Designing a nanobody against a bacterial acetyltransferase

The surface of interest is a patch of helices, loops and a strand on an acetyltransferase from Gammaproteobacteria, whose sequence here may be just one domain of the protein. The binder is a nanobody of 117 residues, with three variable loops (CDR1, CDR2 and CDR3) on a supporting framework. All structures here are computed, and every change in binding is a structure prediction model's judgment of the interface, not a measurement.

Target sequence: MLLKESNGGHIVEIERYHDLCDPIKSHVEGCLEYGEELQDAELFEKSGLTFLSGEPLPRCWTDPHYRDHEIRSRARS

Starting nanobody: QVQLQESGGGLVQAGGSLRLSCKASGITLSNYLMTWYRQAPGKERELVALIDDYGQTFTVDSVKGRFTISRDNVQNTVYLEMNNLKPEDTAVYYCNAIDPDEDEEYWGQGTQVTVSS

Computed backbone of the complex, before any changes:
């Protein structure tokens, strides 16, 4: 999945989808893309990433309290 | 073997509607982050809409109010309802499934959508 840095608009290829989709994780591992070349993986703050459109990431990936009511209702399943 | 198979593309006039389907085999879609992407010729593949494993949906601003993503767990199928289509919606549309627990990603082969003016 390609995301964009809010500062400077650099393209980031996501390496760890678990970290991306987990609202408790503040960072995700990705590779900066310069032209057609990927750089070594590094950690990016999710709050500094957007979709390529410039839209913010969903709250289900970024809000650590997003699943609070879901945890209460799903604890037995 | 995991397979994603898109269907429902075609030629439609501007202002028209289409419903894309993505049928999965080898996985249970309700456990996956399901995403629709599109790619126009000479452009990069772009995210259009997603539905997560909790049923939460997201659509990009360019299609918000026109496109709706949904899931049918009985048929193991994700849909993209596209209304009020515009020529700029012309692209190959791809279905993508991500298992966030296993860091696994699957792609469909794509379906062509062409919107004429």
């Amino acid at each position: 999945m390609l995301l964009k840095e809010s500062n400077g608009g650099h393209i980031v290829e996501i390496e760890r989808y678990h970290d991306l989709c987990d609202p408790i994780k503040s960072h995700v591992e990705g590779c900066l893309e310069y032209g057609e070349e990927l750089q070594d993986a590094e950690l990016f703050e999710k709050s500094g990433l957007t979709f390529l459109s410039g839209e913010p990431l969903p709250r289900c990936w970024t809000d650590p309290h997003y699943r609070d009511h879901e945890i209460r209702s799903r604890a037995r399943s | 073997q995991v397979q994603l198979q898109e269907s429902g593309g075609g030629l439609v006039q501007a202002g028209g509607s289409l419903r894309l389907s993505c049928k999965a085999s080898g996985i249970t879609l309700s456990n996956y982050l399901m995403t629709w992407y599109r790619q126009a010729p000479g452009k990069e593949r772009e995210l259009v809409a997603l539905i997560d494993d909790y049923g939460q949906t997201f659509t990009v601003d360019s299609v918000k109010g026109r496109f709706t993503i949904s899931r049918d767990n009985v048929q193991n199928t994700v849909y993209l309802e596209m209304n009020n289509l515009k020529p700029e919606d012309t692209a190959v549309y791809y279905c993508n499934a991500i298992d966030p627990d296993e860091d696994e990603e699957y792609w469909g082969q794509g379906t062509q959508v062409t919107v004429s003016s």

Residues are numbered sequentially along each chain, not by an antibody scheme. Every replacement is in the binder, and each mutant is compared with the template, the best design so far. The starting template has no reliable placement on the target.

The first mutant changes Q to W at position 56 in CDR2 and D to W at position 103 in CDR3. It is predicted to weaken binding. Two polar side chains become large aromatic ones, but neither design docks convincingly, so there are no contacts to explain the loss.

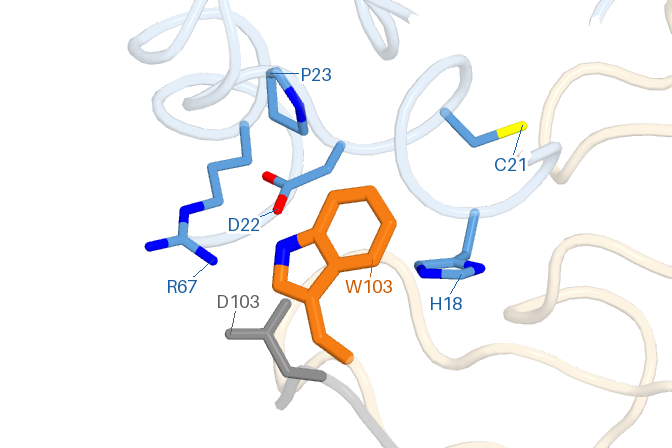
D to W at position 103 near target H18, C21 and R67, with the old binder laid onto the new pose, the old side chain gray, the new one orange and target residues blue. Dashes in these pictures mark polar contacts in a single prediction; the discussion ignores those that don't recur across predictions.

Next come D to Q at position 53 in CDR2 and D to Y at position 103. The calculation disfavors the pair. Each replacement removes a negative charge, though with the pose still uncertain we cannot say whether either charge has a partner.

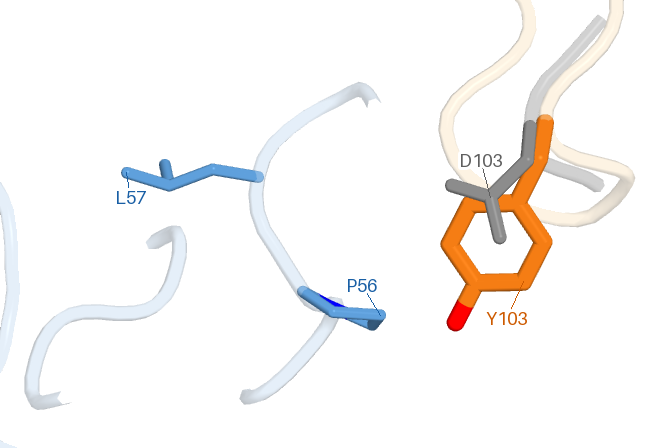
D to Y at position 103 near target P56 and L57, with the old binder laid onto the new pose.

Changing T to S at position 28 in CDR1 and D to S at position 103 leaves predicted binding about the same. Both side chains shrink while staying polar. The binder still finds no definite site, and the template is unchanged.

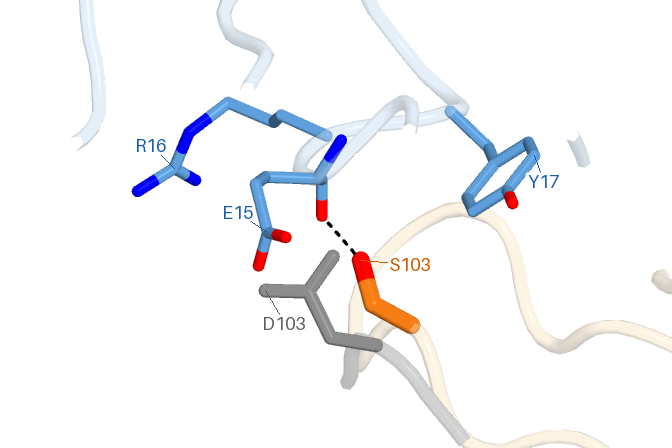
D to S at position 103 near target E15, R16 and Y17, with the old binder laid onto the new pose.

With L to R at position 33 in CDR1 and F to S at position 58 in CDR2, binding is predicted to weaken. The mutant gives up two hydrophobic side chains of the kind that interfaces often bury. That is a plausible cost, but there is no dependable pose to confirm it.

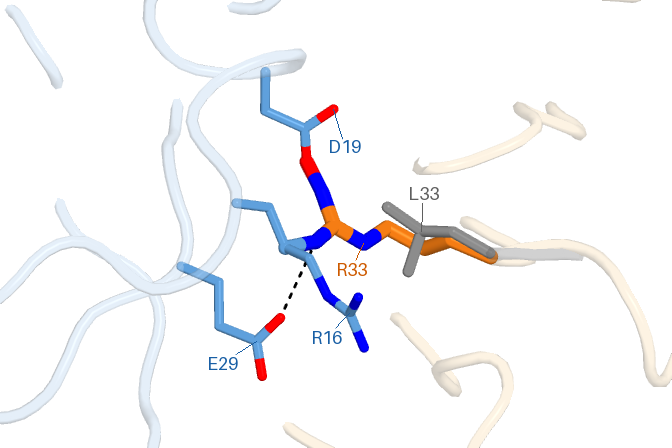
L to R at position 33 near target R16, D19 and E29, with the old binder laid onto the new pose.

Within CDR2, Y to W at position 54 and T to D at position 59 are neither favored nor disfavored by the calculation. A larger ring and an added negative charge leave the placement unresolved.

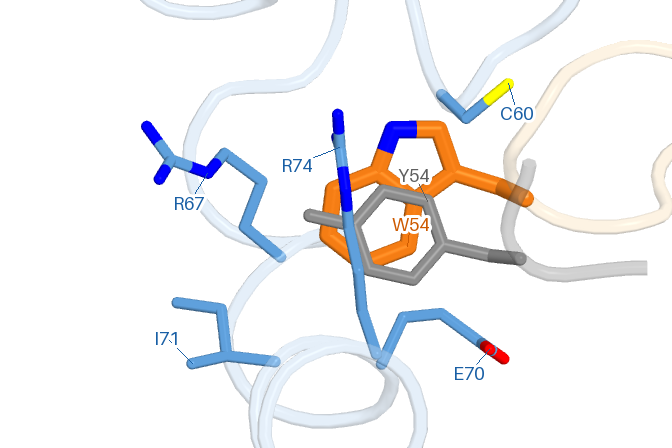
Y to W at position 54, shown with target C60, R67, E70, I71 and R74.

The same loop then takes L to H at position 50 and D to E at position 52, which together are predicted to weaken binding. One trades a hydrocarbon side chain for a polar ring, and the other lengthens an acid. No trustworthy contacts show which matters.

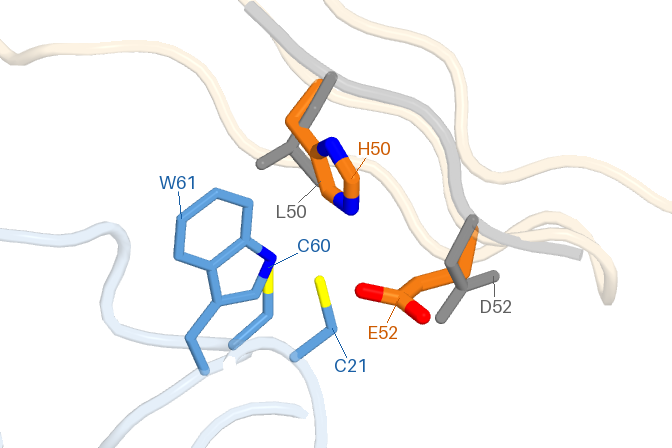
L to H at position 50 and D to E at position 52 near target C21, C60 and W61, with the old binder laid onto the new pose.

In CDR3, P to Y at position 100 and D to E at position 103 make little difference to predicted binding. Removing proline frees the backbone and glutamate keeps the charge, but the model remains unsure where the binder sits.

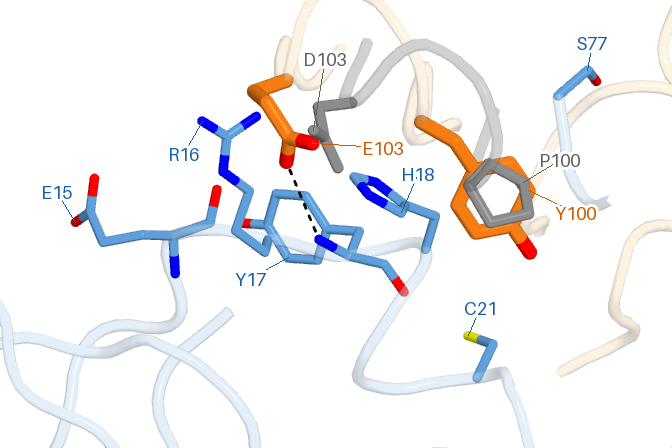
P to Y at position 100 and D to E at position 103, shown with target E15, R16, Y17, H18 and C21.

Another mutant combines Y to I at position 54 with P to R at position 100. The calculation rates it about level with the template. Neither the branched side chain nor the positive charge acquires an identifiable partner.

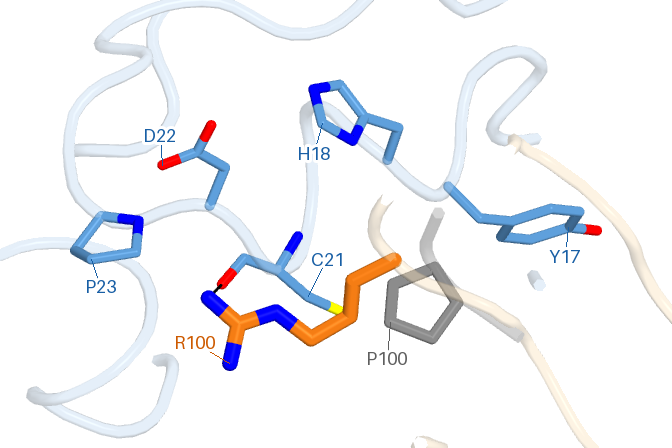
P to R at position 100, shown with target Y17, H18, C21, D22 and P23.

Predicted binding is essentially unchanged by Y to F at position 54 with F to L at position 58. Both positions remain hydrophobic, and the pose remains undetermined. A tie between two poorly placed designs says little about what a position would need in a settled interface.

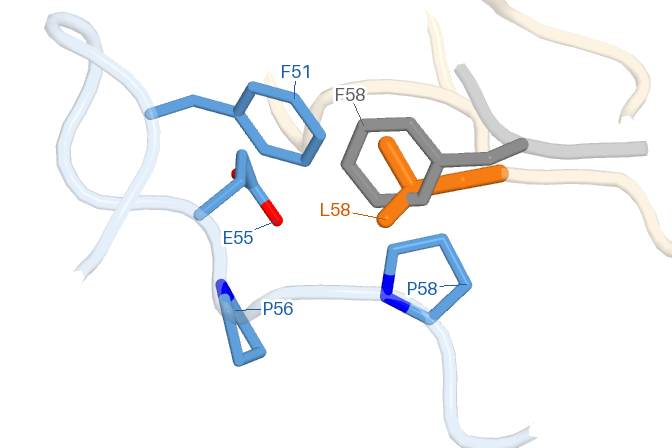
F to L at position 58, shown with target F51, E55, P56 and P58.

Now D to P at position 52 is paired with F to W at position 58. This mutant is predicted to strengthen binding, and it becomes the template. For the first time the binder has a credible pose, with its P52 against target C60 and its W58 against target F51 and E55. Proline removes a charge and stiffens CDR2, while tryptophan offers a broader face to the target's phenyl ring and the carbon stem of its glutamate. Either could help, and the pair does not separate them.

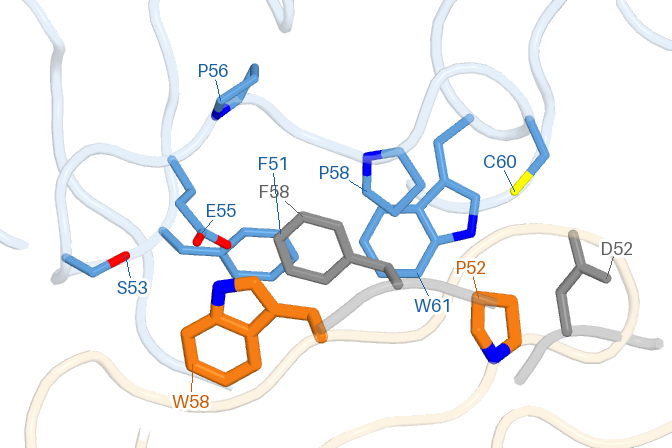
F to W at position 58 and D to P at position 52, shown with target F51, E55, P58, C60 and W61.

On this template, D to G at position 53 and Y to F at position 54 are favored by the calculation, and both are carried forward. Position 53 makes no lasting contact before or after, and binder F54 lies against target Y66 and R67 just as the tyrosine does. The new contact is in CDR3, where binder D103 now rests against target R16. Glycine may let the binder settle differently, but the local contacts do not explain the gain.

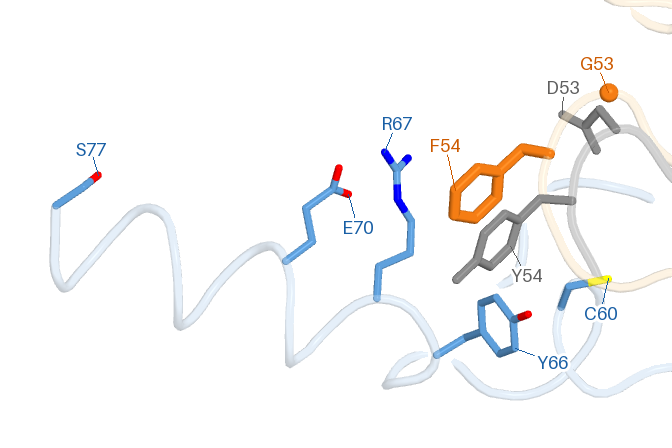
Y to F at position 54 and D to G at position 53, shown with target C60, Y66, R67 and E70.

The following mutant carries L to P at position 50 and T to Y at position 59. It is predicted to weaken binding sharply. In the template, binder L50 sits against target F51 and W61, while binder T59 only grazes target E55. The mutant loses its defined pose altogether. Proline has less reach than leucine and lacks a backbone NH, so it may spoil both the packing and the local fold, although the bulky tyrosine could also contribute.

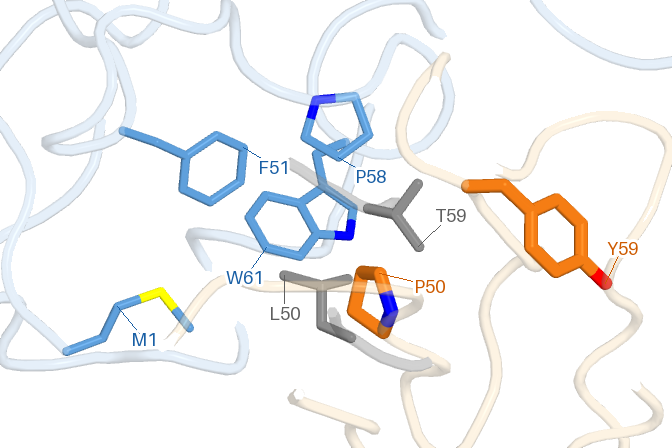
L to P at position 50 and T to Y at position 59, shown with target M1, F51, P58 and W61.

G to D at position 55 in CDR2, together with P to I at position 100, is predicted to strengthen binding, and the mutant takes over as template. The glycine brushes target C60 and Y66, whereas the aspartate has no steady partner. Binder I100 does what the proline does, packing against target Y17 and forming a backbone-to-backbone hydrogen bond with target H18.

The larger changes lie elsewhere. Binder P52 now nestles against target P58 and C60, and its backbone accepts a hydrogen bond from target W61. Meanwhile binder L47 leaves target M1, binder F54 leaves target R67, and the backbone of binder Q56 loses a hydrogen bond to target Y66. The gain may come from this reseating, and neither replacement can claim it alone.

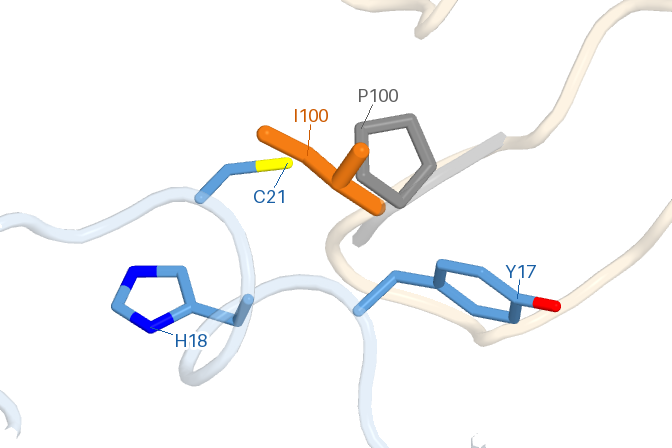
P to I at position 100, shown with target Y17, H18 and C21.

The calculation strongly disfavors the next pair, P to A at position 52 and D to E at position 55. Binder A52 still touches target P58 and W61, but the packing on target C60 and the hydrogen bond to target W61 are gone. Neither acid at position 55 holds a contact. Alanine has the same backbone carbonyl as proline, so the ring may serve to aim that group, though an indirect effect of the glutamate is not excluded.

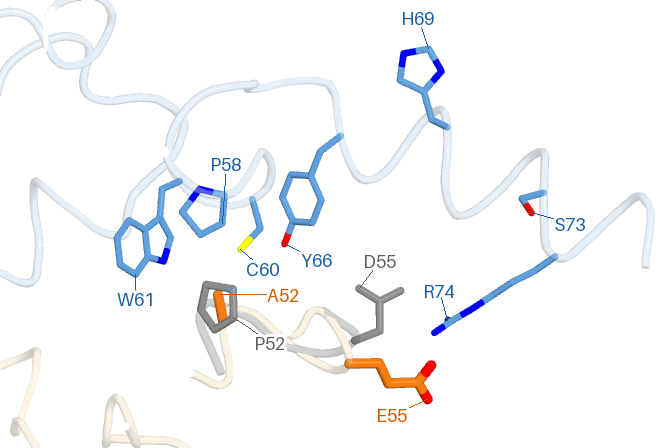
P to A at position 52 and D to E at position 55, shown with target P58, C60, W61 and Y66.

A large drop in predicted binding follows Q to L at position 56 with I to N at position 100. Binder Q56 in the template hydrogen bonds to the backbone of target C60 and packs against target C60 and Y66. Leucine cannot make that side-chain bond, and asparagine offers target Y17 less nonpolar surface than isoleucine does. The mutant has no reliable pose, so either loss could be responsible.

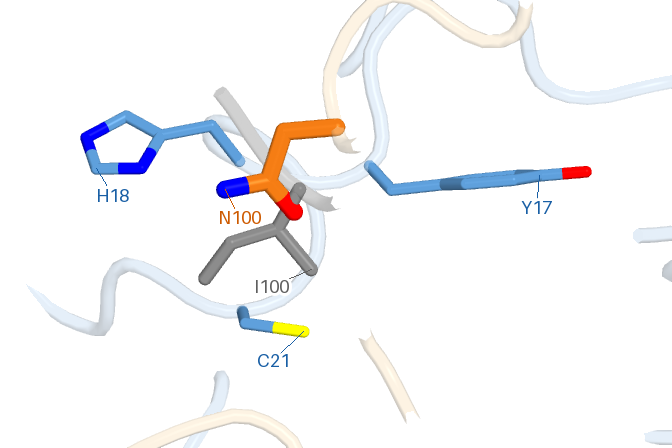
I to N at position 100, shown with target Y17, H18 and C21.

Changing L to F at position 33 and W to F at position 58 is heavily disfavored. In the template, binder L33 meets target W61, and binder W58 covers target F51 and E55. The mutant can no longer be placed with confidence. A rigid ring may crowd position 33 while a smaller ring underfills position 58, a reminder that keeping a side chain hydrophobic does not preserve its fit.

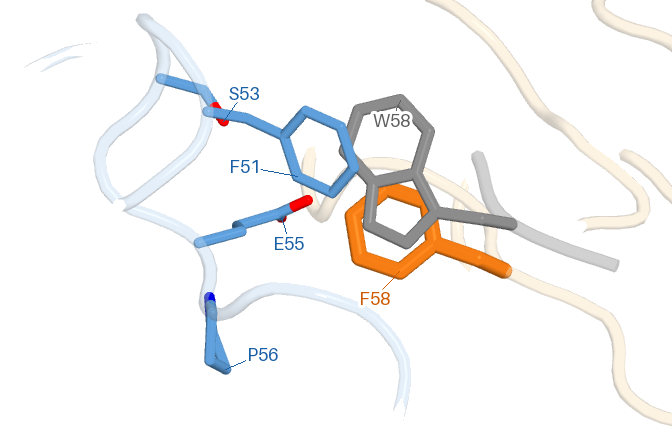
W to F at position 58, shown with target F51, S53, E55 and P56.

With W to I at position 58 and I to Y at position 100, binding is predicted to weaken greatly. The pose dissolves, taking with it the tryptophan's contacts with target F51 and E55 and the isoleucine's with target Y17 and H18. Isoleucine probably cannot stand in for a broad flat ring at position 58, but the tyrosine may share the blame.

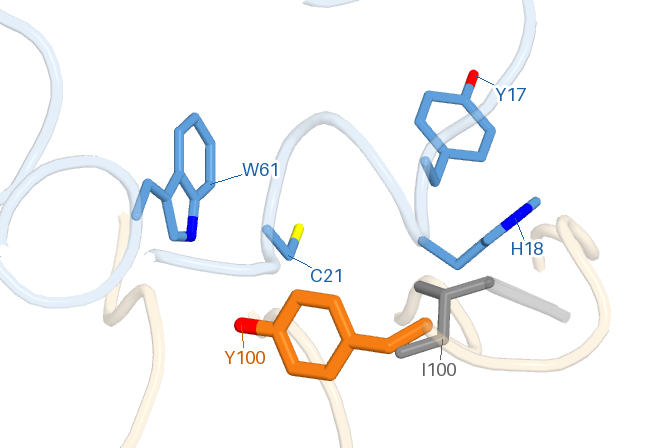
I to Y at position 100, shown with target Y17, H18, C21 and W61.

D to V at position 55 with I to Y at position 100 is disfavored by the calculation. Where the aspartate has no partner, the backbone of binder V55 hydrogen bonds to target D68, as does that of binder F54. Binder Y100, however, packs on target C21, giving up target Y17 and the backbone bond with target H18. The new bonds apparently do not repay that loss. Since this mutant keeps both W58 and a defined pose, the steeper fall of the previous one may owe much to losing the tryptophan.

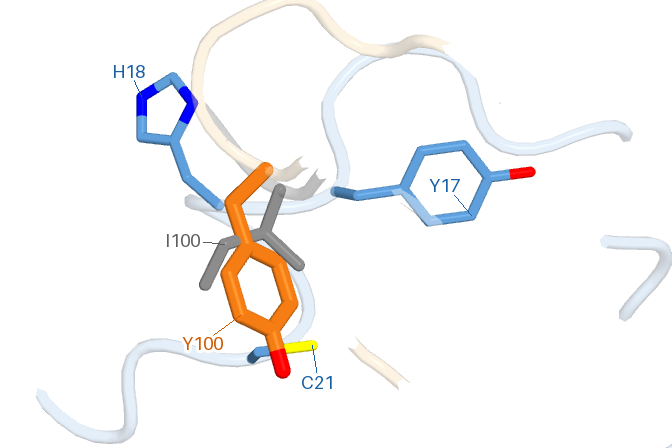
I to Y at position 100, shown with target Y17, H18 and C21.

The best design overall is the standing template, which carries D to P at position 52, D to G at 53, Y to F at 54, G to D at 55, F to W at 58 and P to I at 100. It is predicted to bind far better than the start, with moderate confidence in its modelled interface.

Final nanobody: QVQLQESGGGLVQAGGSLRLSCKASGITLSNYLMTWYRQAPGKERELVALIPGFDQTWTVDSVKGRFTISRDNVQNTVYLEMNNLKPEDTAVYYCNAIDIDEDEEYWGQGTQVTVSS

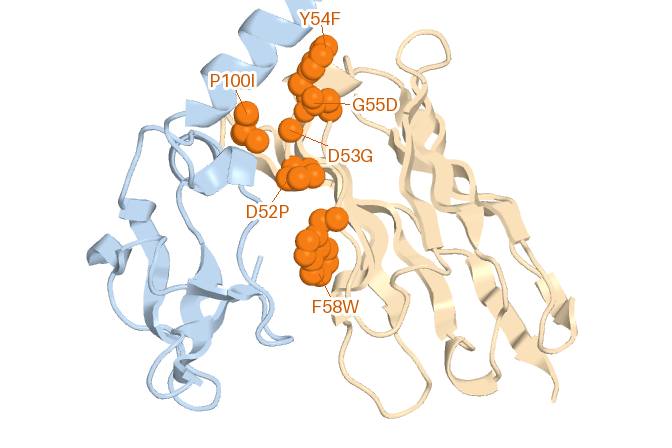
The whole final complex, with the target pale blue, the binder pale orange and the side chains that differ from the start as orange spheres.

Around target F51, P58, C60 and W61, the predictions favor closely fitted hydrophobic side chains. The binder supplies leucines at 33, 47 and 50, a rigid proline at 52 and a broad tryptophan at 58, with a glutamine at 56 bonding to the backbone of target C60. Binder D61 in the framework also packs against target E55 and bonds to it through its own backbone, although this brings like charges close together.

Around target R16, Y17 and H18, the predictions favor aliphatic packing with polar support. Binder I98 and I100 lie against target Y17, and the backbone at 100 pairs with target H18. Binder D103 packs on target R16 and Y17, forming a salt bridge with the former and a hydrogen bond to the backbone of the latter.

Since replacements come in pairs, the cautions are inferences. The predictions argue against a smaller side chain at binder position 58, alanine at 52, proline at 50, an aromatic ring at 33, leucine at 56, and asparagine or tyrosine at 100. They favor keeping the CDR2 and CDR3 contacts intact together, along with the loop shapes that deliver them.